Target, a fusion of the integrin beta-2 C-terminal peptide and the Filamin-A IG21 domain: GSSHHHHHHSSGLVPRGSHPLFKSATTTVMNGASGSGASGSGGAHKVRAGGPGLERAEAGVPAEFSIWTREAGAGGLAIAVEGPSKAEISFEDRKDGSCGVAYVVQEPGDYEVSVKFNEEHIPDSPFVVPVASPS
Starting binder, a 70-residue minibinder: GSLIAEKDKESGIYMVNIEGPGLPSLLKVSKDKDQVIEISKNAMKENGYVEDEEQLSMAERRLRRELARL

Predicted structure:
Amino acid sequence: GSSHHHHHHSSGLVPRGSHPLFKSATTTVMNGASGSGASGSGGAHKVRAGGPGLERAEAGVPAEFSIWTREAGAGGLAIAVEGPSKAEISFEDRKDGSCGVAYVVQEPGDYEVSVKFNEEHIPDSPFVVPVASPS
Amino acid sequence: GSLIAEKDKESGIYMVNIEGPGLPSLLKVSKDKDQVIEISKNAMKENGYVEDEEQLSMAERRLRRELARL
């Protein structure tokens, strides 16, 4: 008979590791980047992100959202998750031209999810995401 | 901290995950190896992963070594 179980991690090709715990507030001893003179149009304003993982999540449960970069052209994406615990972040380049992102955090609390394209925040980034205790 | 680099063979995308105690969890993605290095460096400076240029240089060398294995 056919097997009834597939435990394949197919989202993102980044390995998923342990769940370190802690909180981060940005306490930088570095002077932040003061990028004046950039040609400004890295395309970030043309990038959109959306999905349940940008609105709310549950601890221990993958939170998913999508990013659409098609109108912005080529470039690099930077995702940061800051909050009371570390996040395991995975990425999937989808065949429909969108990008899939999933992240998992282990502690409830308020998190910030930042999405930048070519070093600039996309519209509405950073996203504030309340993470609930698992039920 | 942890620095993990991977390349997706189907898409050719480079992915760099950076995590550390008390610091934001970071994922950097680009089809351009040099670009993913630069955005990772900038993110490490912005998020407190490195304290000065020498630490940044050491982190960059580590990142380049990890990417060279891909």
């Amino acid at each position: 008979g056919s097997s009834h179980h597939h435990h394949h991690h197919s989202s993102g090709l980044v390995p998923r590791g342990s769940h370190p715990l802690f909180k981060s507030a940005t306490t930088t001893v570095m002077n932040g980047a003061s990028g004046s003179g950039a040609s400004g149009s890295g395309g970030a304003h043309k990038v959109r992100a959306g999905g349940p993982g940008l609105e709310r999540a549950e601890a221990g449960v993958p939170a998913e959202f999508s990013i659409w970069t098609r109108e912005a052209g080529a470039g690099g994406l930077a995702i940061a998750v800051e909050g009371p615990s570390k996040a395991e972040i995975s990425f999937e380049d989808r065949k429909d031209g969108s990008c899939g992102v999933a992240y998992v955090v282990q502690e409830p609390g308020d998190y910030e999810v930042s999405v930048k394209f070519n070093e600039e925040h996309i519209p509405d980034s950073p996203f504030v995401v309340p993470v609930a205790s698992p039920s | 901290g942890s620095l993990i680099a991977e390349k997706d063979k189907e898409s050719g995308i480079y992915m760099v995950n950076i995590e550390g105690p008390g610091l934001p969890s970071l994922l950097k993605v680009s089809k351009d190896k040099d670009q993913v290095i630069e955005i990772s460096k900038n993110a490490m400076k912005e998020n407190g992963y490195v304290e000065d240029e020498e630490q940044l240089s050491m982190a960059e060398r580590r990142l380049r070594r990890e990417l060279a294995r891909l």

Numbering ran sequentially along each chain. The site on the target centred on the strand Leu77 to Glu82, with a second strand (Ile89, Ser90, Phe91 and Asp93) beside it. Loops around Gly75 and Gly76, Lys86 and Ala87, and Asn118 and Glu119 lined the edges, and Lys116 added a positive charge. Filamin-A is an actin-crosslinking protein that binds integrin tails. Every structure and every binding outcome described here was computed, and none was measured.

In the starting model, strand 3 of the binder ran along the target strand. The backbones of the binder's Ser25, Leu27 and Val29 hydrogen-bonded to the backbones of the target's Val81, Ile79 and Leu77. The binder's Leu26 and Lys28 lay against target Ala80 and Ala78, while Met15 and Leu27 reached target Phe91. From helix 1 of the binder, Gln35 hydrogen-bonded to Asn118 and to the backbone of Gly76, Asn42 hydrogen-bonded to Glu119, and Glu46 formed a salt bridge with Lys116. This binder was the first template.

The first design carried Ser30→Asn, at the end of binder strand 3. Introduced into this binder, the change was predicted to be a severe setback for binding. Ser30 had made only slight contact with target Gly75 and Gly76, and the variant could not be placed with confidence. Asparagine is larger than serine, so crowding was a possible cause. The template stayed as it was.

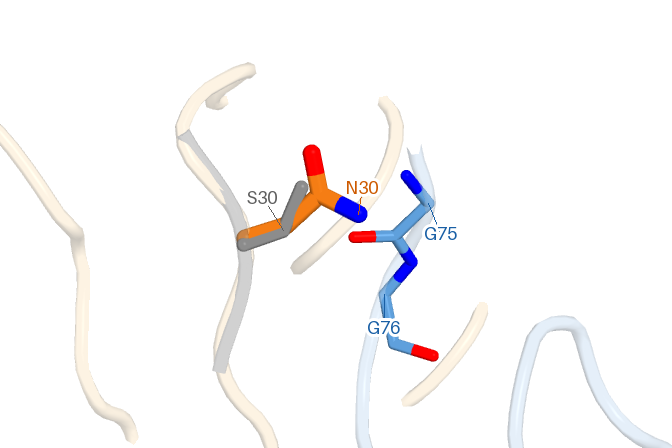
Ser30→Asn, laid onto the earlier pose, near target Gly75 and Gly76, with the old side chain in gray, the new one in orange and target residues in blue, as in all the close-ups. These views use one predicted model apiece and draw its polar contacts as dashes; the description keeps to bonds found in a majority of the models.

The next design carried Pro24→Gly, in the loop leading into strand 3. Binding with this change was predicted to worsen greatly. Pro24 had packed against target Glu82, and no reliable placement was found for the variant. Glycine has no side chain to supply that contact, which may have contributed. The template was kept.

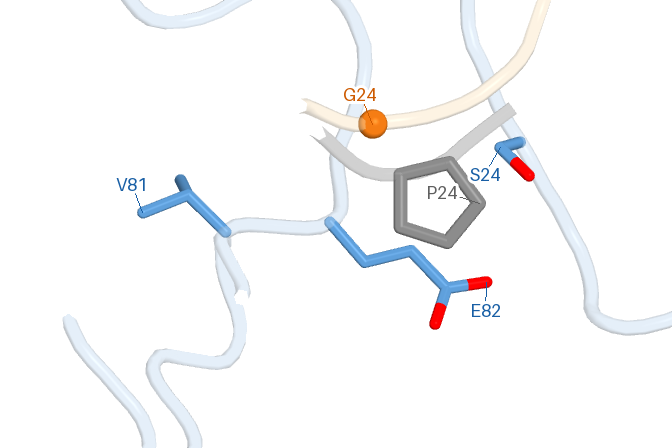
Pro24→Gly, laid onto the earlier pose, near target Ser24, Val81 and Glu82.

Glu6→Tyr in strand 1 and Asn17→Phe in strand 2 were then made together. The pair was worth a look, because it was predicted to impair binding to the target badly. Glu6 had no lasting contact with the target and Asn17 only brushed target Ile89. The model lost its confident placement, and these sparse contacts did not explain why or separate the two changes. The template was unchanged.

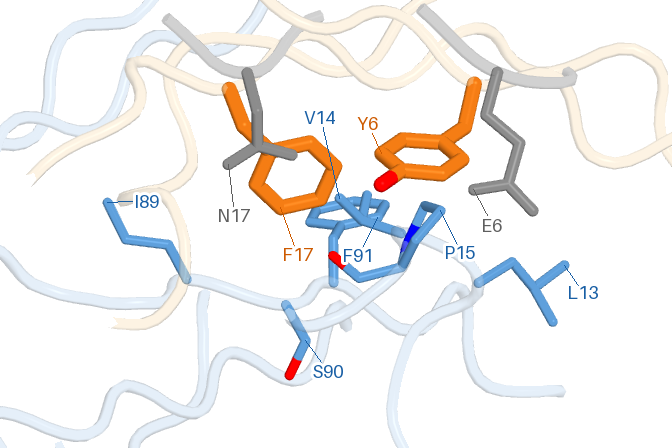
Glu6→Tyr and Asn17→Phe, laid onto the earlier pose, near target Leu13, Val14, Pro15, Ile89, Ser90 and Phe91.

Asn42→Glu altered helix 1. With this change made, the binder was expected to bind the target far worse. Asn42 had packed against target Glu119 and hydrogen-bonded to it. The variant had no trustworthy bound model, plausibly because the new glutamate set a second negative charge beside Glu119. The template still carried Asn42.

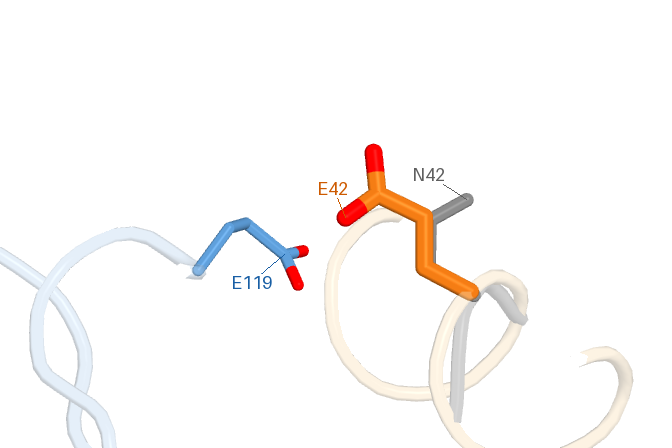
Asn42→Glu, laid onto the earlier pose, near target Glu119.

Val50→Leu lay in the loop after helix 1. In terms of binding the target, it presumably made the binder far inferior to the template. Val50 had no steady contact with the target, and the change was a modest one between hydrophobic side chains, so the contacts did not explain the loss of a confident pose. The template was retained.

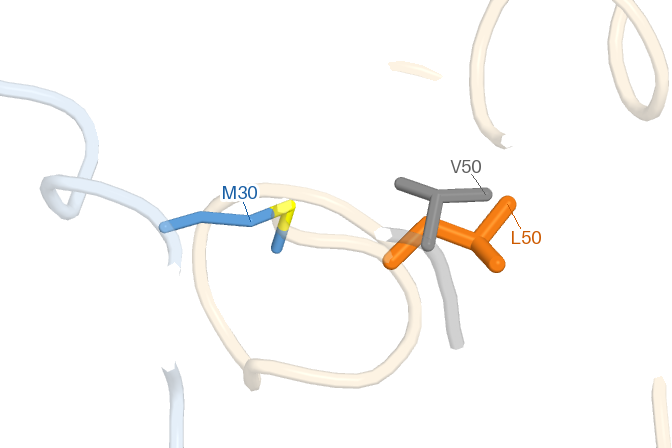
Val50→Leu, laid onto the earlier pose, near target Met30.

Pro21→Lys fell in the loop between strands 2 and 3. Predicted engagement of the target by this variant waned sharply. Pro21 had touched target Lys86 only lightly, and the variant's position on the target became uncertain. Lysine is longer and more flexible than proline, which may have disturbed this loop. The template did not change.

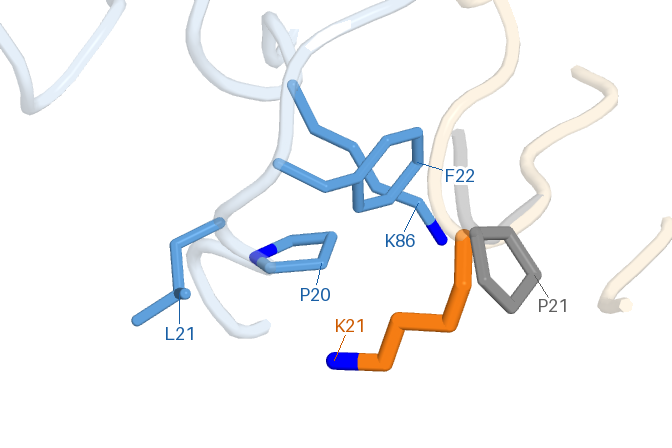
Pro21→Lys, laid onto the earlier pose, near target Pro20, Leu21, Phe22 and Lys86.

Leu26→Val in strand 3 was combined with Lys45→Leu in helix 1. Introduced together, these changes were predicted to be a heavy setback for binding. Leu26 had packed against target Ala80, whereas Lys45 had no steady target contact. Valine is smaller and would be expected to cover Ala80 less well, but the pair was never separated, and the variant had no dependable pose to inspect. The template was not replaced.

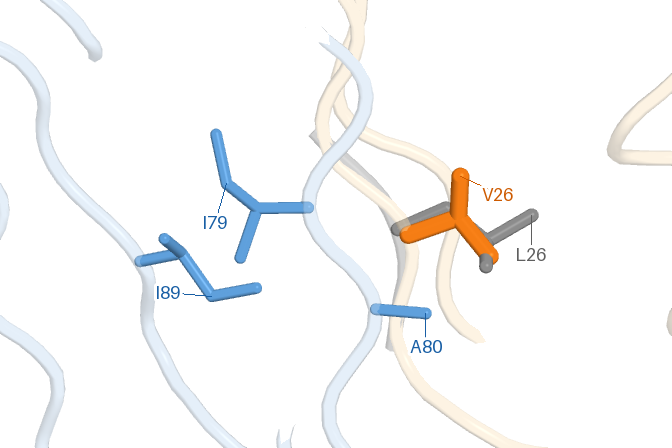
Leu26→Val, laid onto the earlier pose, near target Ile79, Ala80 and Ile89.

Val29→Trp in strand 3 came with Glu51→Met in the loop after helix 1. Binding with this pair was predicted to worsen by a wide margin. Val29 had packed against target Phe91 while its backbone bonded to that of Leu77; Glu51 had no steady target contact. Tryptophan is far larger than valine and may not have fitted, although the share owed to each change stayed unknown. No confident placement was obtained, and the template stood.

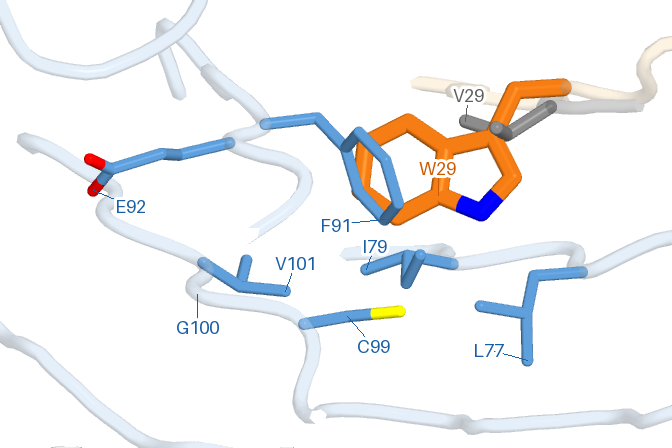
Val29→Trp, laid onto the earlier pose, near target Leu77, Ile79, Phe91, Glu92, Cys99, Gly100 and Val101.

Glu46→Tyr altered helix 1. The change was worth a look, because it was predicted to impair binding to the target severely. Glu46 had formed a salt bridge with target Lys116, though it also sat close to the like-charged Glu119. Tyrosine carries no negative charge to pair with Lys116, which was one likely contribution to the lost pose. Glu46 remained in the template.

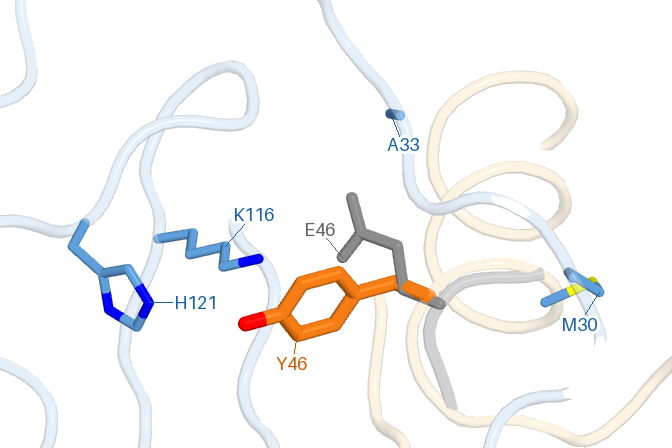
Glu46→Tyr, laid onto the earlier pose, near target Met30, Ala33, Lys116 and His121.

Pro21→Leu and Leu23→Met changed two positions in the loop before strand 3. With both made, the binder was expected to bind the target far worse. Pro21 had touched target Lys86 lightly and Leu23 had no steady contact. Leucine adds no charge beside Lys86, so repulsion alone could not account for the poor results at position 21; loss of the rigid proline was common to both. Again the pose was not credible, and the template was kept.

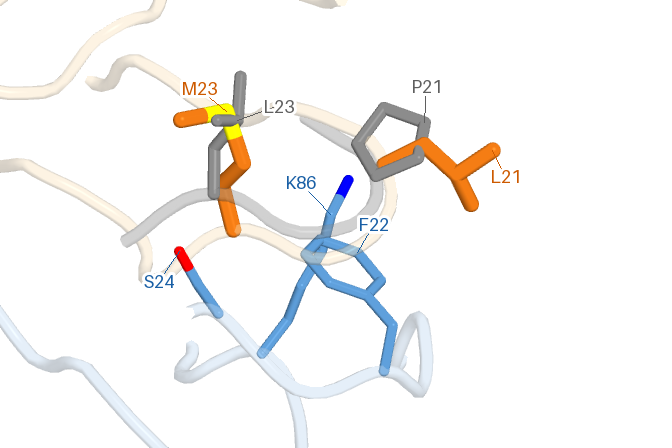
Leu23→Met and Pro21→Leu, laid onto the earlier pose, near target Phe22, Ser24 and Lys86.

Ile4→Met in strand 1 was paired with Leu27→Met in strand 3. In terms of binding the target, the pair presumably made the binder far inferior to the template. Leu27 had packed against target Ile79, Ile89 and Phe91, with its backbone bonded to that of Ile79, while Ile4 had no steady target contact. Methionine is also hydrophobic, so the contacts gave no clear reason for the lost placement. The template stayed in use.

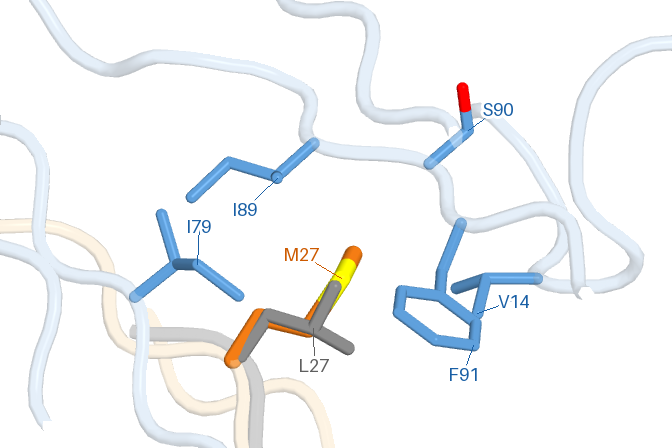
Leu27→Met, laid onto the earlier pose, near target Val14, Ile79, Ile89, Ser90 and Phe91.

Glu19→Thr lay in strand 2. Predicted engagement of the target by this variant intensified greatly. Glu19 had lightly touched target Lys86, Ala87 and Glu88; Thr19 packed against Lys86, and the whole pose shifted. Removing a negative charge from the vicinity of Glu88 may have helped. This variant became the new template.

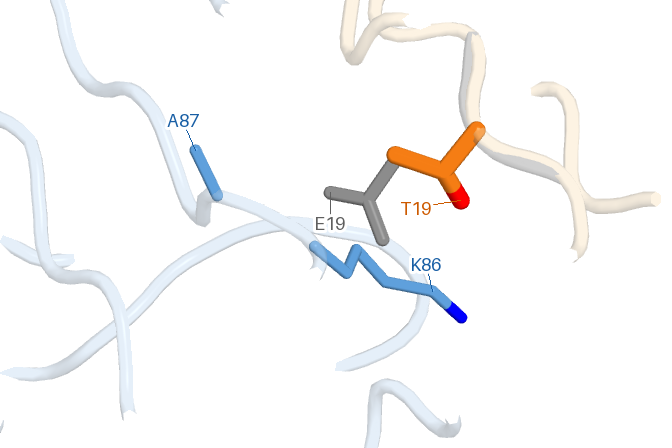
Glu19→Thr, with the old binder laid onto the new pose, near target Lys86 and Ala87.

Lys28→Ile in strand 3 and Ile39→Leu in helix 1 were added to that template. Introduced together, they were predicted to be a large improvement for binding. Position 28 packed against target Ala78 before and after, while position 39, previously against Glu119, now packed against both Gly76 and Glu119. Isoleucine offers Ala78 a hydrophobic surface without lysine's charge, a plausible benefit, but the two changes were not tested apart. Both were carried forward in the new template.

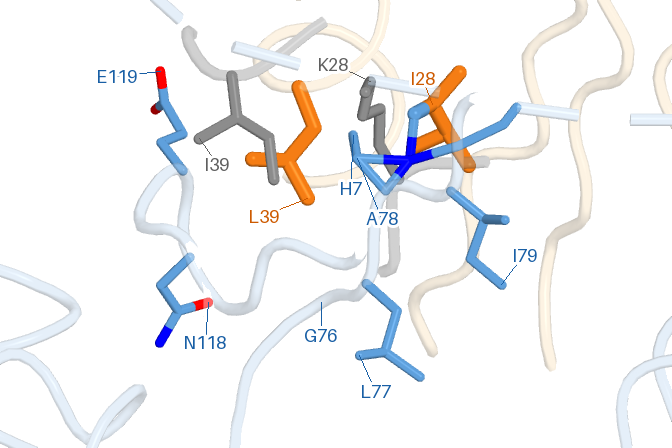
Ile39→Leu and Lys28→Ile near target His7, Gly76, Leu77, Ala78, Ile79, Asn118 and Glu119.

Ile13→Val altered strand 2. Binding with this change was predicted to hold at about the same level. Both side chains made only light contact with target Phe91, although the pose shifted. They are similar in size and both hydrophobic, consistent with the small effect. The template kept Ile13.

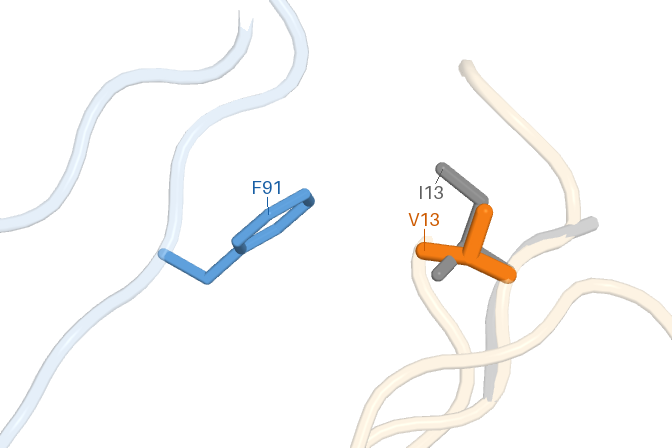
Ile13→Val, with the old binder laid onto the new pose, near target Phe91.

Thr19→Val returned to the position in strand 2 that had changed earlier. It was worth a look, because it was predicted to leave binding to the target about where it was. In this template Thr19 only grazed target Ala87, and Val19 did the same. Both side chains are uncharged, so the hydroxyl seemed to matter little here. Thr19 stayed in the template.

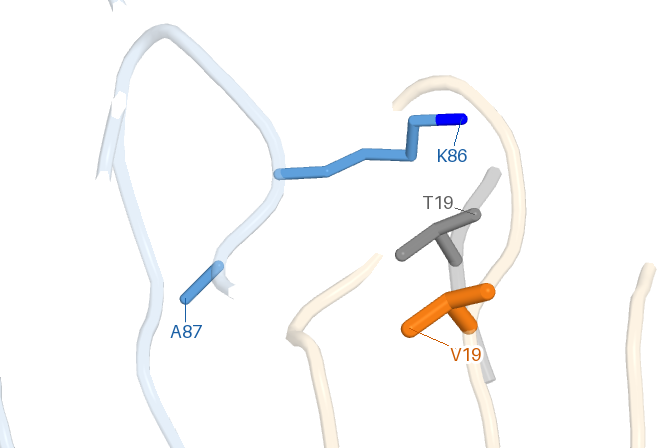
Thr19→Val near target Lys86 and Ala87.

Glu10→Ala in a loop and Val16→Leu in strand 2 came next. With both made, the binder was expected to bind the target about equally well. Glu10 had made slight contact with target Arg16 and Gly17, which Ala10 gave up; position 16 had no steady target contact in either version. So slight a contact may have contributed little. The template was left alone.

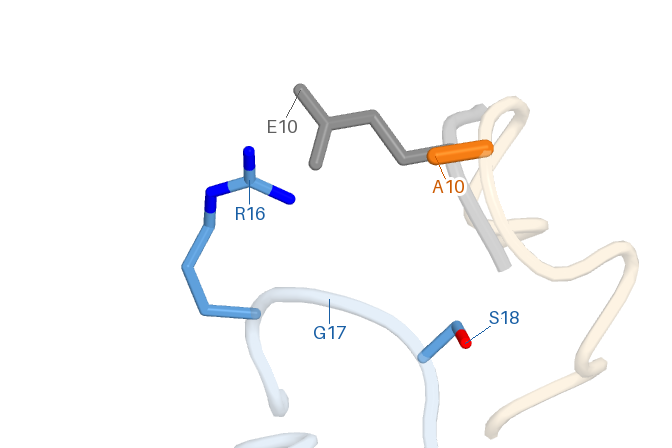
Glu10→Ala near target Arg16, Gly17 and Ser18.

Leu26→Phe in strand 3 was combined with Leu39→Ile in helix 1. In terms of binding the target, the pair presumably made the binder roughly on par with the template. Phe26 still packed against target Ala80, and Ile39 still packed against Gly76 and Glu119. Elsewhere, binder Leu27 exchanged packing on Ile79 for Ser90, Val29 gained packing on Leu77, and the salt bridge from Glu46 to Lys116 was lost. These gains and losses may have offset one another. The template was not updated.

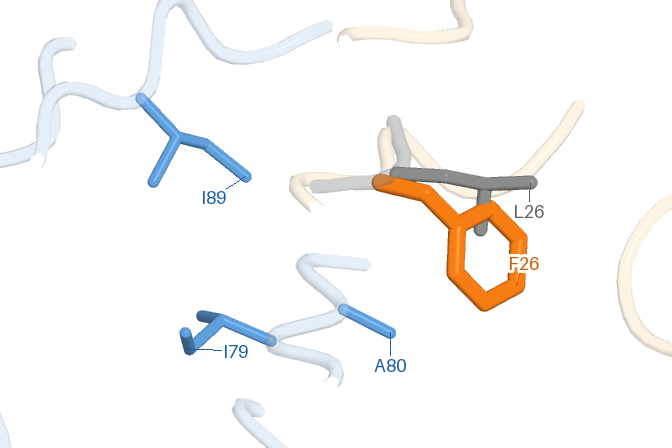
Leu26→Phe, with the old binder laid onto the new pose, near target Ile79, Ala80 and Ile89.

Leu27→Met in strand 3 was made with Gln35→Glu in helix 1. Predicted engagement of the target by this variant persisted nearly unchanged. Met27 kept its backbone bond to Ile79 and its packing on Ile89, and exchanged packing on Ile79 for Ser90 and Phe91. Glu35 still packed against Gly75 but lost the hydrogen bonds to Asn118 and to the backbone of Gly76. The new packing may have offset that loss, though the pair did not show it directly. The template again stood.

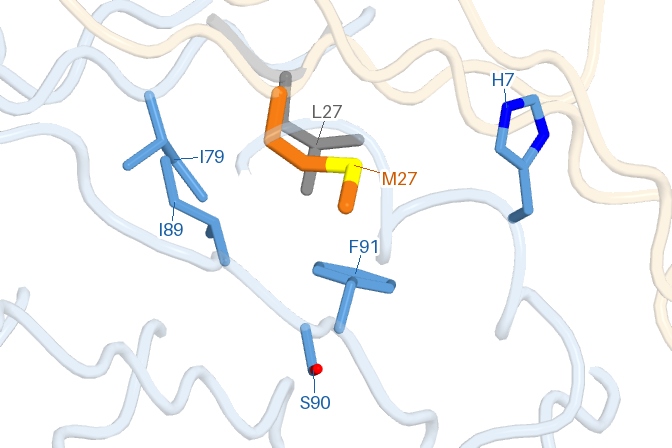
Leu27→Met near target His7, Ile79, Ile89, Ser90 and Phe91.

The best design overall was therefore the starting binder with Glu19→Thr, Lys28→Ile and Ile39→Leu, predicted to bind far better than the start: GSLIAEKDKESGIYMVNITGPGLPSLLIVSKDKDQVIELSKNAMKENGYVEDEEQLSMAERRLRRELARL

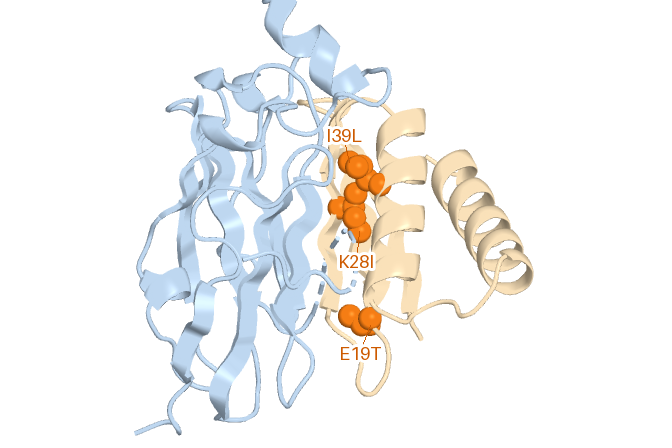
The whole final complex, with the target in pale blue, the binder in pale orange, and the side chains at positions 19, 28 and 39 that differ from the start as orange spheres.

Taken together, the predictions favored a binder strand paired with target Leu77 to Val81 through the backbones of Ser25, Leu27 and Val29. Along that strand, the side chains facing the target were best kept hydrophobic: leucine or phenylalanine at 26 against Ala80, isoleucine at 28 against Ala78, and valine at 29 against Phe22 and Phe91. Leucine served at 27, and methionine was tolerated there in one pairing but not in an earlier one. Met15 added packing on Phe91 and was never varied. Tryptophan at 29 and valine at 26 appeared only in poor pairs, so the case against them was suggestive.

At the edges, the predictions favored proline at 24 against Glu82, proline at 21, and a small uncharged residue at 19, where threonine and valine were nearly equivalent. On the helix, leucine or isoleucine suited position 39, and asparagine at 42 suited Glu119, where another negative charge was best avoided. Glu46 suited Lys116 better than tyrosine did, yet one design lost that salt bridge without a clear penalty. Gln35 offered hydrogen bonds to the Gly76 and Asn118 loops, but their loss alongside Leu27→Met cost little.

One caution applied throughout. Before Glu19→Thr, even Val50→Leu, far from any steady contact, cost the model its confident pose. Some early failures may therefore have reflected a fragile starting model as much as the chemistry of the position changed, and those positions would merit retesting in the final design.